# A Minibinder on a DinB-like Domain

The surface this binder covers lies on a DinB-like domain-containing protein from unclassified Armatimonadota. It consists of a helix bearing aromatic, aliphatic and basic side chains, together with neighbouring loops. The binder has 65 residues and three helices.

Target sequence: MTEAQLLQECRTECQQMVAEIEALLEGASPEQLQAAMGPKSWHSLQIVDHFVRAHGPYLEACRPVAAQAPAGDGQEVKLKFFTRMVVRQMRKGTVPALPNLVPPPTPAENIVQTWRDLERNTDEVWASLQGKSLSHQEFRNPELRIVRMHLADWVEIRRRHLAYHLPQFRARLKC

Starting binder: MSDDDEIREILEEMSDDELAFLVIAFLFGGDGDPDDDDLSEEDRELVERARRKIDKIEAILEARR

Co-folded model of the target and the binder:
């Protein structure tokens, strides 16, 4: 798989997942939005807050790297080891949230709009990366600064993270 | 050589990928070892190298108790 193929695939999948989550949130009652699957689980607005906490720092770290991305040359995707292991754990369904990423019991009133803006801004950066290298420069993981990443790792992790939580929205918000 | 100097030398010998494994092991606890049936041969070898270095660090820490 080339970096261009990864970006297009991840962009398409993320657009679809974001659109589904938006539709579910828009169709939900206030009671549904605050319904959790148990005392230790997050309700839907907490999951949205978690997305803002998790995805926002990546956008900020990646903007300057994306702005400097040179034209791609058909490079094959080579994900960092950390990324391959985290994605593996997300597929198994057991990934603890870092403390800074744990949402409050009652997120801010505007959290859905904050999330929508963040995902739109992220997609705009991904659009600007079409035809560009996703591996020209490393950046440090914004939460685990010892870990180095490329833009390719960013696009894979976001895709998998949205996919990881998508069933949680369906369970809480579908009747 | 102090225990801290010995641990520091082990950490300095670790590659970026081995350090990433240390972080993963810390985050996921005792089941932090990747399942072998999902790993490439290269990744399995990396995990084994990292595990040996982590075991040395753990042995030093256990000896301090």
């Amino acid at each position: 798989m080339t970096e261009a193929q990864l970006l297009q695939e991840c962009r398409t999948e993320c657009q679809q997942m974001v659109a589904e989550i938006e539709a579910l949130l828009e169709g939900a009652s206030p009671e549904q939005l605050q319904a959790a699957m148990g005392p230790k689980s997050w309700h839907s607005l907490q999951i949205v807050d978690h997305f803002v906490r998790a995805h926002g720092p990546y956008l900020e770290a990646c903007r300057p790297v994306a702005a400097q991305a040179p034209a791609g040359d058909g490079q094959e995707v080579k994900l960092k080891f950390f990324t391959r292991m985290v994605v593996r754990q997300m597929r198994k369904g057991t990934v603890p949230a870092l403390p800074n990423l744990v949402p409050p019991p009652t997120p801010a009133e505007n959290i859905v709009q904050t999330w929508r803006d963040l995902e739109r801004n992220t997609d705009e950066v991904w659009a600007s990366l079409q035809g560009k290298s996703l591996s020209h420069q490393e950046f440090r993981n914004p939460e685990l600064r010892i870990v180095r990443m490329h833009l390719a790792d960013w696009v894979e992790i976001r895709r998998r993270h949205l996919a990881y939580h998508l069933p949680q929205f369906r369970a809480r918000l579908k009747c | 050589m102090s225990d801290d100097d010995e641990i520091r030398e082990i950490l300095e010998e670790m590659s970026d990928d081995e350090l990433a494994f240390l972080v993963i092991a810390f985050l996921f606890g005792g089941d932090g070892d990747p399942d072998d049936d999902d790993l490439s041969e290269e990744d399995r070898e990396l995990v084994e190298r990292a595990r040996r270095k982590i075991d040395k660090i753990e042995a030093i820490l256990e000896a301090r108790r």

Every structure and outcome described here is computed, not measured. Each variant is built on the running best, initially the starting binder, and compared with it.

## The second helix and the hydrophobic face

In V23R/P34Y/D35E, binder Val23 begins against target Leu144, while Pro34 grazes target Arg88 and Asp35 has no steady partner. By the model's reckoning, the variant is a weaker binder than the running best. It finds no reliable placement, perhaps because arginine brings a charge into nonpolar surroundings.

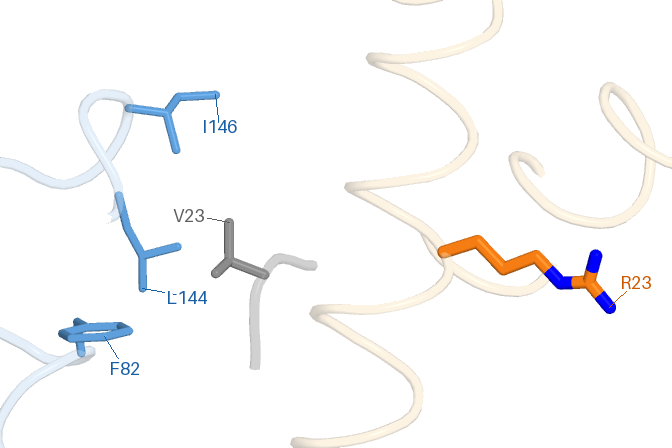
V23R, overlaid on the earlier pose, near Phe82, Leu144 and Ile146, with old side chains gray, new ones orange and target residues blue throughout. Throughout, dashed lines are the polar contacts of just the one model drawn; the text counts only contacts that most of the models share.

I24F/L39G/V47L alters binder Ile24, which rests on target Phe82 and Met85, Leu39, which lies against Met85, and Val47, which meets Phe81. The combination is a predicted loss for binding. Its position on the target is uncertain; phenylalanine may crowd the interface, while glycine removes a packing side chain.

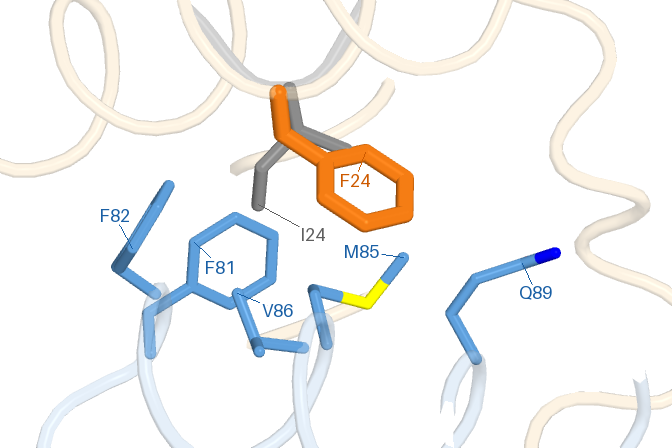
I24F with target Phe82, Met85 and Val86.

D17W/L27I/V47R replaces the binder's Asp17 and Val47, both against target Phe81, and Leu27, which brushes Pro96, Leu98 and Leu144. The change decreases predicted affinity. No dependable complex emerges, possibly because two large side chains now compete for room around Phe81.

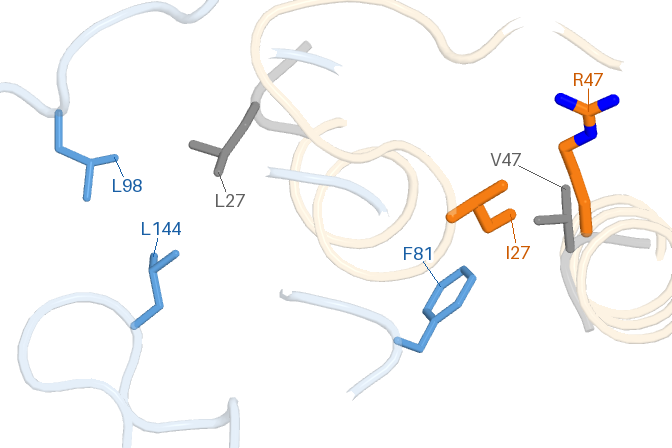
L27I and V47R, overlaid on the earlier pose, with target Phe81, Leu98 and Leu144.

L27W/F28K/P34N changes the lightly engaged Leu27 and Pro34, along with Phe28, which covers target Gln89, Val95 and Pro96. The variant is expected to bind less tightly than the running best. Its placement is unresolved, and lysine is plausibly a poor substitute on this largely nonpolar patch.

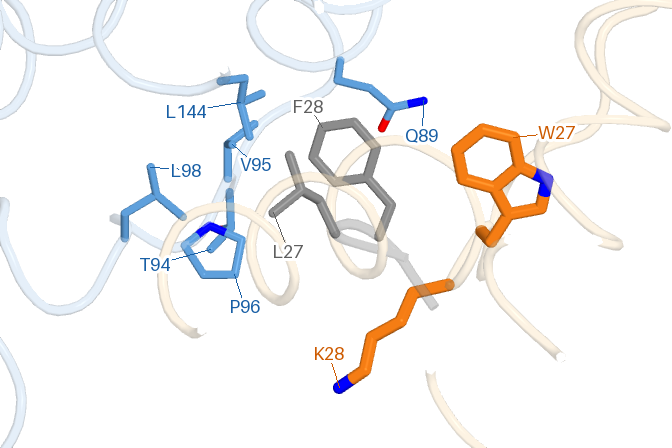
F28K and L27W with target Gln89, Val95, Pro96 and Leu98.

F21L/D35T exchanges binder Phe21, a neighbour of target Phe81, and the unengaged Asp35. Predicted binding moves downward, with no trustworthy pose. Losing contact between the two aromatic rings may matter, although the loop mutation cannot be excluded.

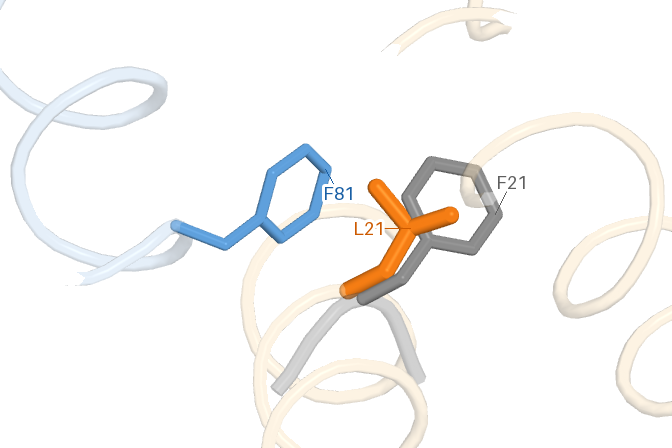
F21L beside target Phe81.

## Around Phe81 and Phe82

D16P/A20D changes binder Asp16, which skims target Arg148, and Ala20, which sits on Phe82. The model suggests this is probably a better binder, and it becomes the running best. Pro16 has no steady contact, but Asp20 lies against Phe81 and Phe82 and hydrogen-bonds to the Phe82 backbone. Binder Val23 also reaches Phe82. The hydrogen bond may fix the helix in place, though proline could contribute by shaping its start.

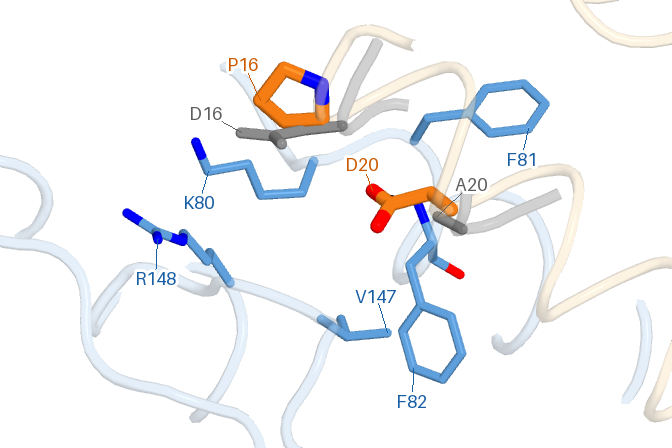
A20D and D16P with target Lys80, Phe81, Phe82 and Arg148.

D17H/L19Q/I24D affects Asp17, now only brushing target Phe81, Leu19 on Ile146, and Ile24 on Phe82 and Met85. By the model's reckoning, this is a far weaker binder. It has no settled placement, probably because polar groups replace two hydrophobic contacts.

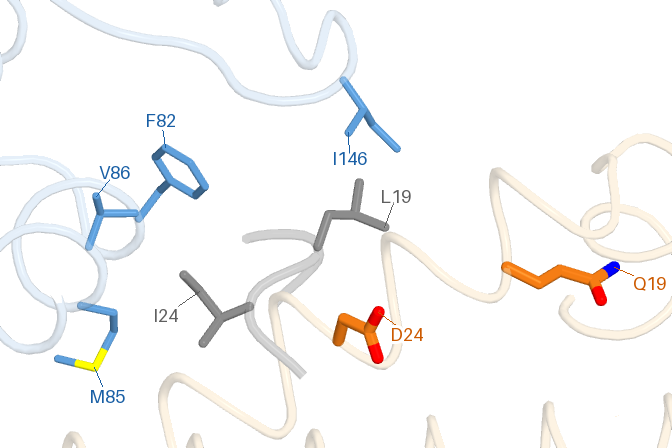
I24D and L19Q, overlaid on the earlier pose, with target Phe82, Met85 and Ile146.

In L19E/D31T/D43Q, Leu19 starts on target Ile146 and Asp31 makes a backbone hydrogen bond to Gln89. Asp43 touches Phe81 and forms a salt bridge with Arg84. The result is a large predicted loss for binding, without a reliable pose. Placing a charge against Ile146 and removing the Arg84 pairing are both plausible causes.

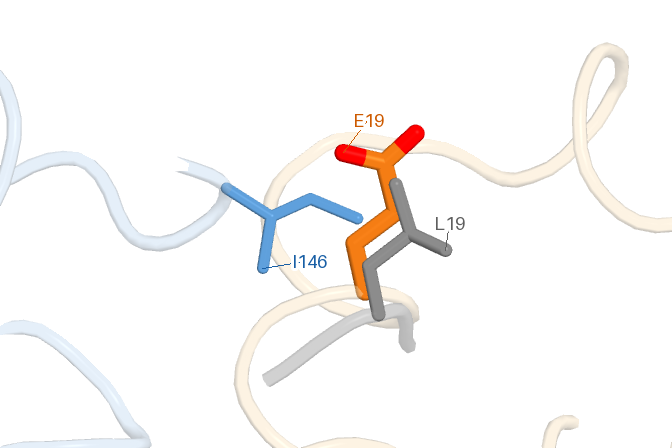
L19E, overlaid on the earlier pose, beside target Ile146.

D20W/V23L/V47L replaces Asp20, with its bond to the target backbone, Val23, now against Phe82, Leu144 and Val147, and Val47, against Phe81. Predicted affinity decreases sharply, and the binding arrangement becomes uncertain. Tryptophan cannot accept the hydrogen bond, and all three larger side chains may be hard to accommodate.

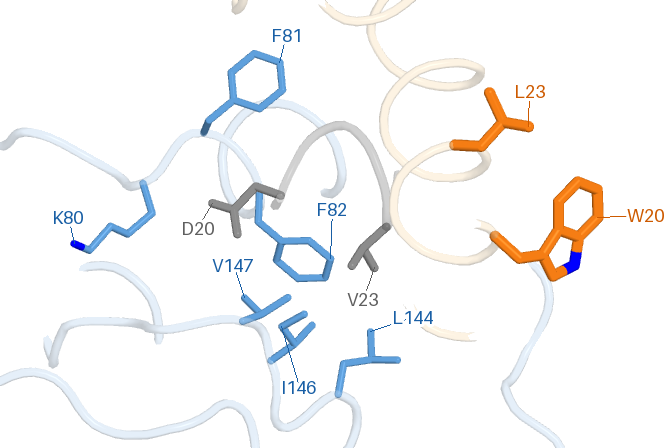
D20W and V23L, overlaid on the earlier pose, with target Phe81, Phe82, Leu144 and Val147.

L27V/F28L/L39Y changes Leu27, which grazes target Phe82, Leu98 and Leu144, Phe28, on Gln89, Val95 and Pro96, and Leu39, on Met85. The variant is predicted to bind less tightly. Val27 only brushes Leu98 and Leu144, Leu28 meets Phe82 instead of the former partners, and Tyr39 spans Met85 and Arg88. Binder Val23 loses Phe82. Thinner coverage of the target's loop may be responsible, but no mutation is isolated.

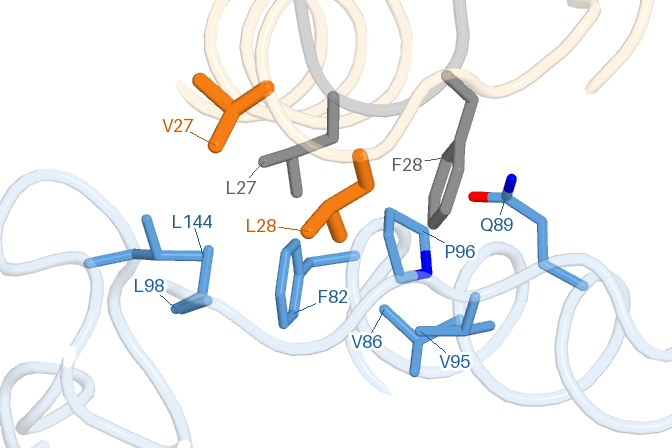
F28L and L27V with target Phe82, Val95, Pro96 and Leu98.

P16E/G32H/L46V alters Pro16 and Gly32, neither steadily touching the target, and Leu46, which contacts Phe81. Predicted binding moves upward, and the variant takes over as the running best. Glu16 forms a salt bridge with target Lys80 and lies against Arg148, though close to the like-charged Glu138. His32 grazes Arg88, Val46 keeps Phe81, and Val23 loses Phe82. The new charge pair is a likely contributor.

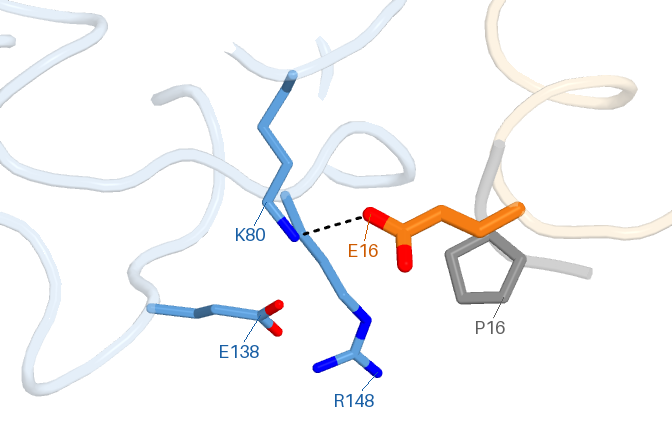
P16E with target Lys80, Glu138 and Arg148.

## The binder's loop and Arg88

H32D/L39Q/D43I replaces His32, at the edge of target Arg88, Leu39, now on Met85 and Arg88, and Asp43, which touches Phe81 and pairs with Arg84. The model indicates a probably much worse binder. Asp32 gains salt bridges to Arg88 and Lys92 and a hydrogen bond to Gln89, but Gln39 disengages and Ile43 keeps only Phe81. The binder shifts, and its Leu27 leaves Phe82. The added polar contacts apparently cannot offset the lost packing and Arg84 pairing.

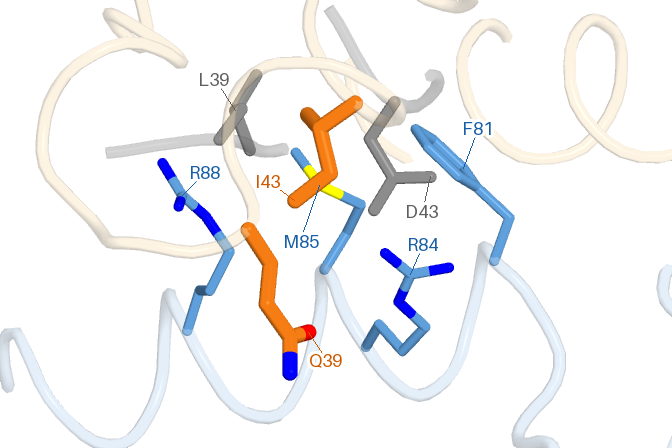
D43I and L39Q with target Phe81, Arg84, Met85 and Arg88.

D37S/D38S/L39I changes Asp37, salt-bridged to target Arg88, Asp38, which skims Arg88 and Lys92, and Leu39, on Met85 and Arg88. By the model's reckoning, the variant is about as good as the running best, which stays. Ser37 has no steady partner, Ser38 hydrogen-bonds to Arg88, and Ile39 contacts only Arg88. The loop seems able to trade one polar contact for another.

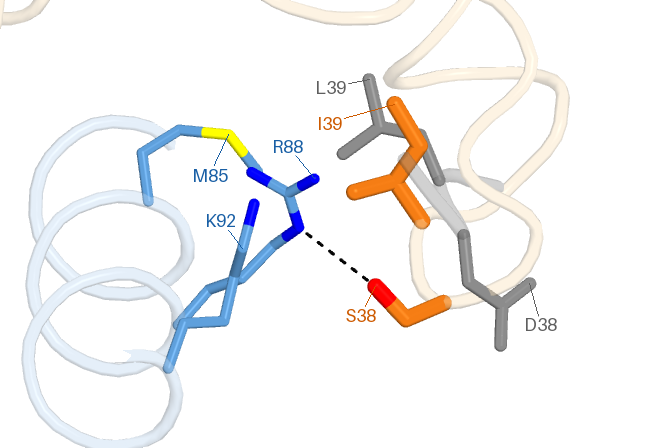
D38S and L39I with target Met85, Arg88 and Lys92.

## The second helix and its flanks

D3A/F21Y/L27V involves Asp3, without steady target contact, Phe21, on target Phe81, and Leu27, now on Phe82, Leu98 and Leu144. It is computed to be roughly binding-neutral and is not kept. Ala3 remains unengaged, Tyr21 retains Phe81, and Val27 holds both leucines but loses Phe82. Binder Phe28 loses Gln89. These conservative swaps presumably preserve enough packing.

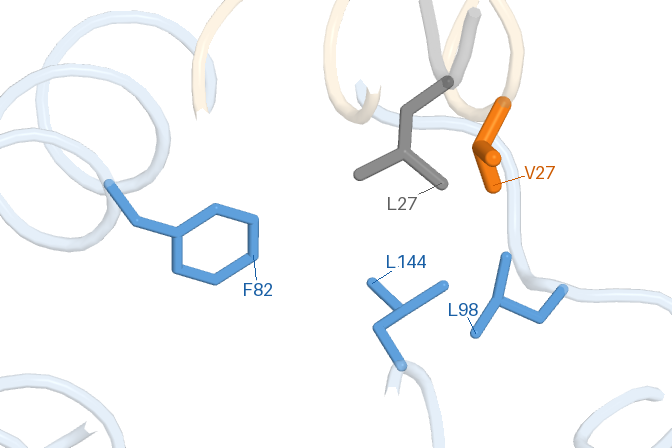
L27V with target Phe82, Leu98 and Leu144.

I24W/D37W/V46Y replaces Ile24, on target Phe82 and Met85, Asp37, paired with Arg88, and Val46, on Phe81. The change greatly decreases predicted affinity, leaving no credible placement. Three large rings probably overfill the interface, and every variant altering Ile24 has fared poorly in the predictions.

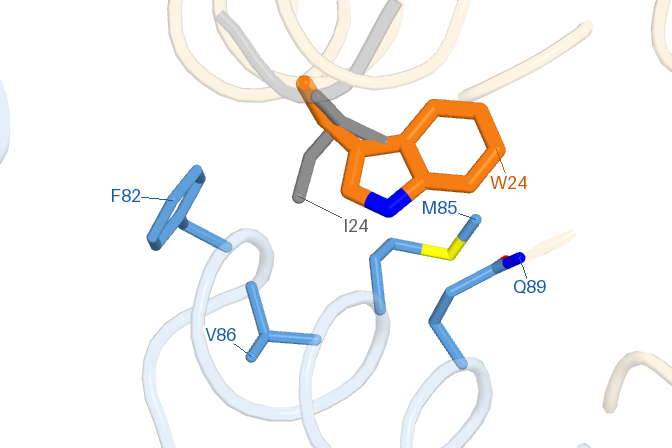
I24W with target Phe82, Met85, Val86 and Gln89.

D20S/F21Q/D37P changes Asp20, bonded to the target's Phe82 backbone, Phe21, on Phe81, and Asp37, paired with Arg88. The variant is expected to bind far less tightly. Ser20 touches both target phenylalanines without the hydrogen bond, Gln21 still meets Phe81, and Pro37 disengages. The binder shifts, separating its Glu16 from Lys80 and Glu138, and its Val23 from Val147. Losing the backbone bond and the aromatic ring may loosen the helix.

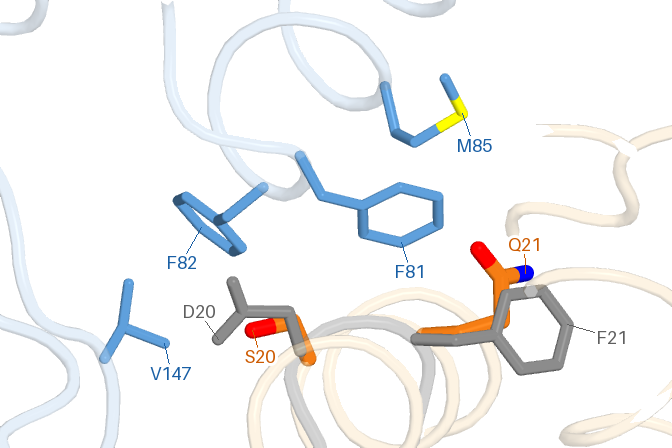
D20S and F21Q with target Phe81, Phe82, Met85 and Val147.

V23A/F28L/D43E alters Val23, on target Leu144 and Val147, Phe28, on Gln89, Val95 and Pro96, and Asp43, which touches Phe81 and pairs with Arg84. Predicted binding moves upward, giving a new running best. Ala23 meets Phe82, Leu28 keeps Gln89 and Val95, and Glu43 retains Phe81 while bridging both Arg84 and Arg88. Binder Ile24 gains Val86 and Phe26 gains Leu98 and Leu144, while Leu27 leaves Phe82. Smaller side chains may let the helix settle as the longer acid reaches a second arginine. F28L also appeared in a variant predicted to be weaker, so its own effect is unclear.

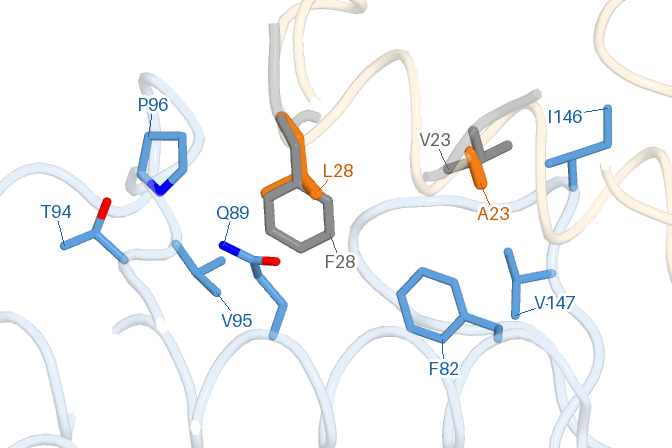
F28L and V23A with target Phe82, Gln89, Val95 and Val147.

## The interface as a whole

That variant is the overall best, with a confidently modelled interface and far better predicted binding than the start. It carries D16E/A20D/V23A/F28L/G32H/D43E/L46V.

Final binder: MSDDDEIREILEEMSEDELDFLAIAFLLGGDHDPDDDDLSEEEREVVERARRKIDKIEAILEARR

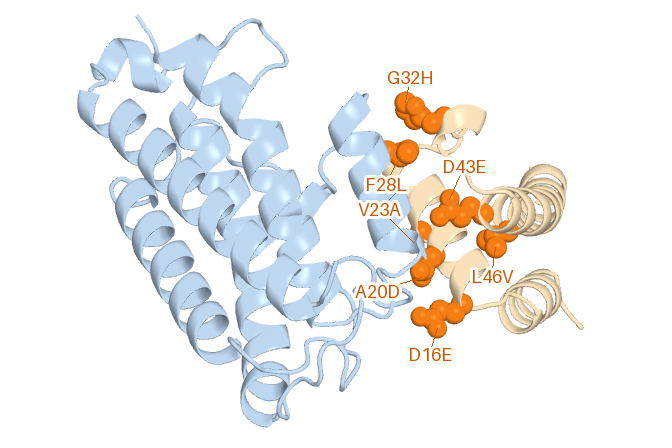
The final complex, with the target pale blue, the binder pale orange and side chains that differ from the start as orange spheres.

The predictions favor a closely fitted hydrophobic core. Binder position 21 suits an aromatic ring against target Phe81, supported by Val46. Leu19 covers target Ile146, a small residue at 23 and isoleucine at 24 meet Phe82, and Leu39 joins Ile24 on Met85. Binder Phe26, Leu27 and Leu28 extend this nonpolar cover across target Val95, Leu98 and Leu144.

Around that core, the predictions favor well-placed acids: Asp20 for the target's Phe82 backbone, Glu16 for Lys80, and Glu43 for Arg84 and Arg88. The binder's acidic loop reaches Lys92 and tolerates some variation.

They disfavor large rings at 20 and 24, polar replacements at 19 and 24, basic residues at 23 and 28, and removal of the charge at 43. Since every variant combines mutations, these preferences remain inferences.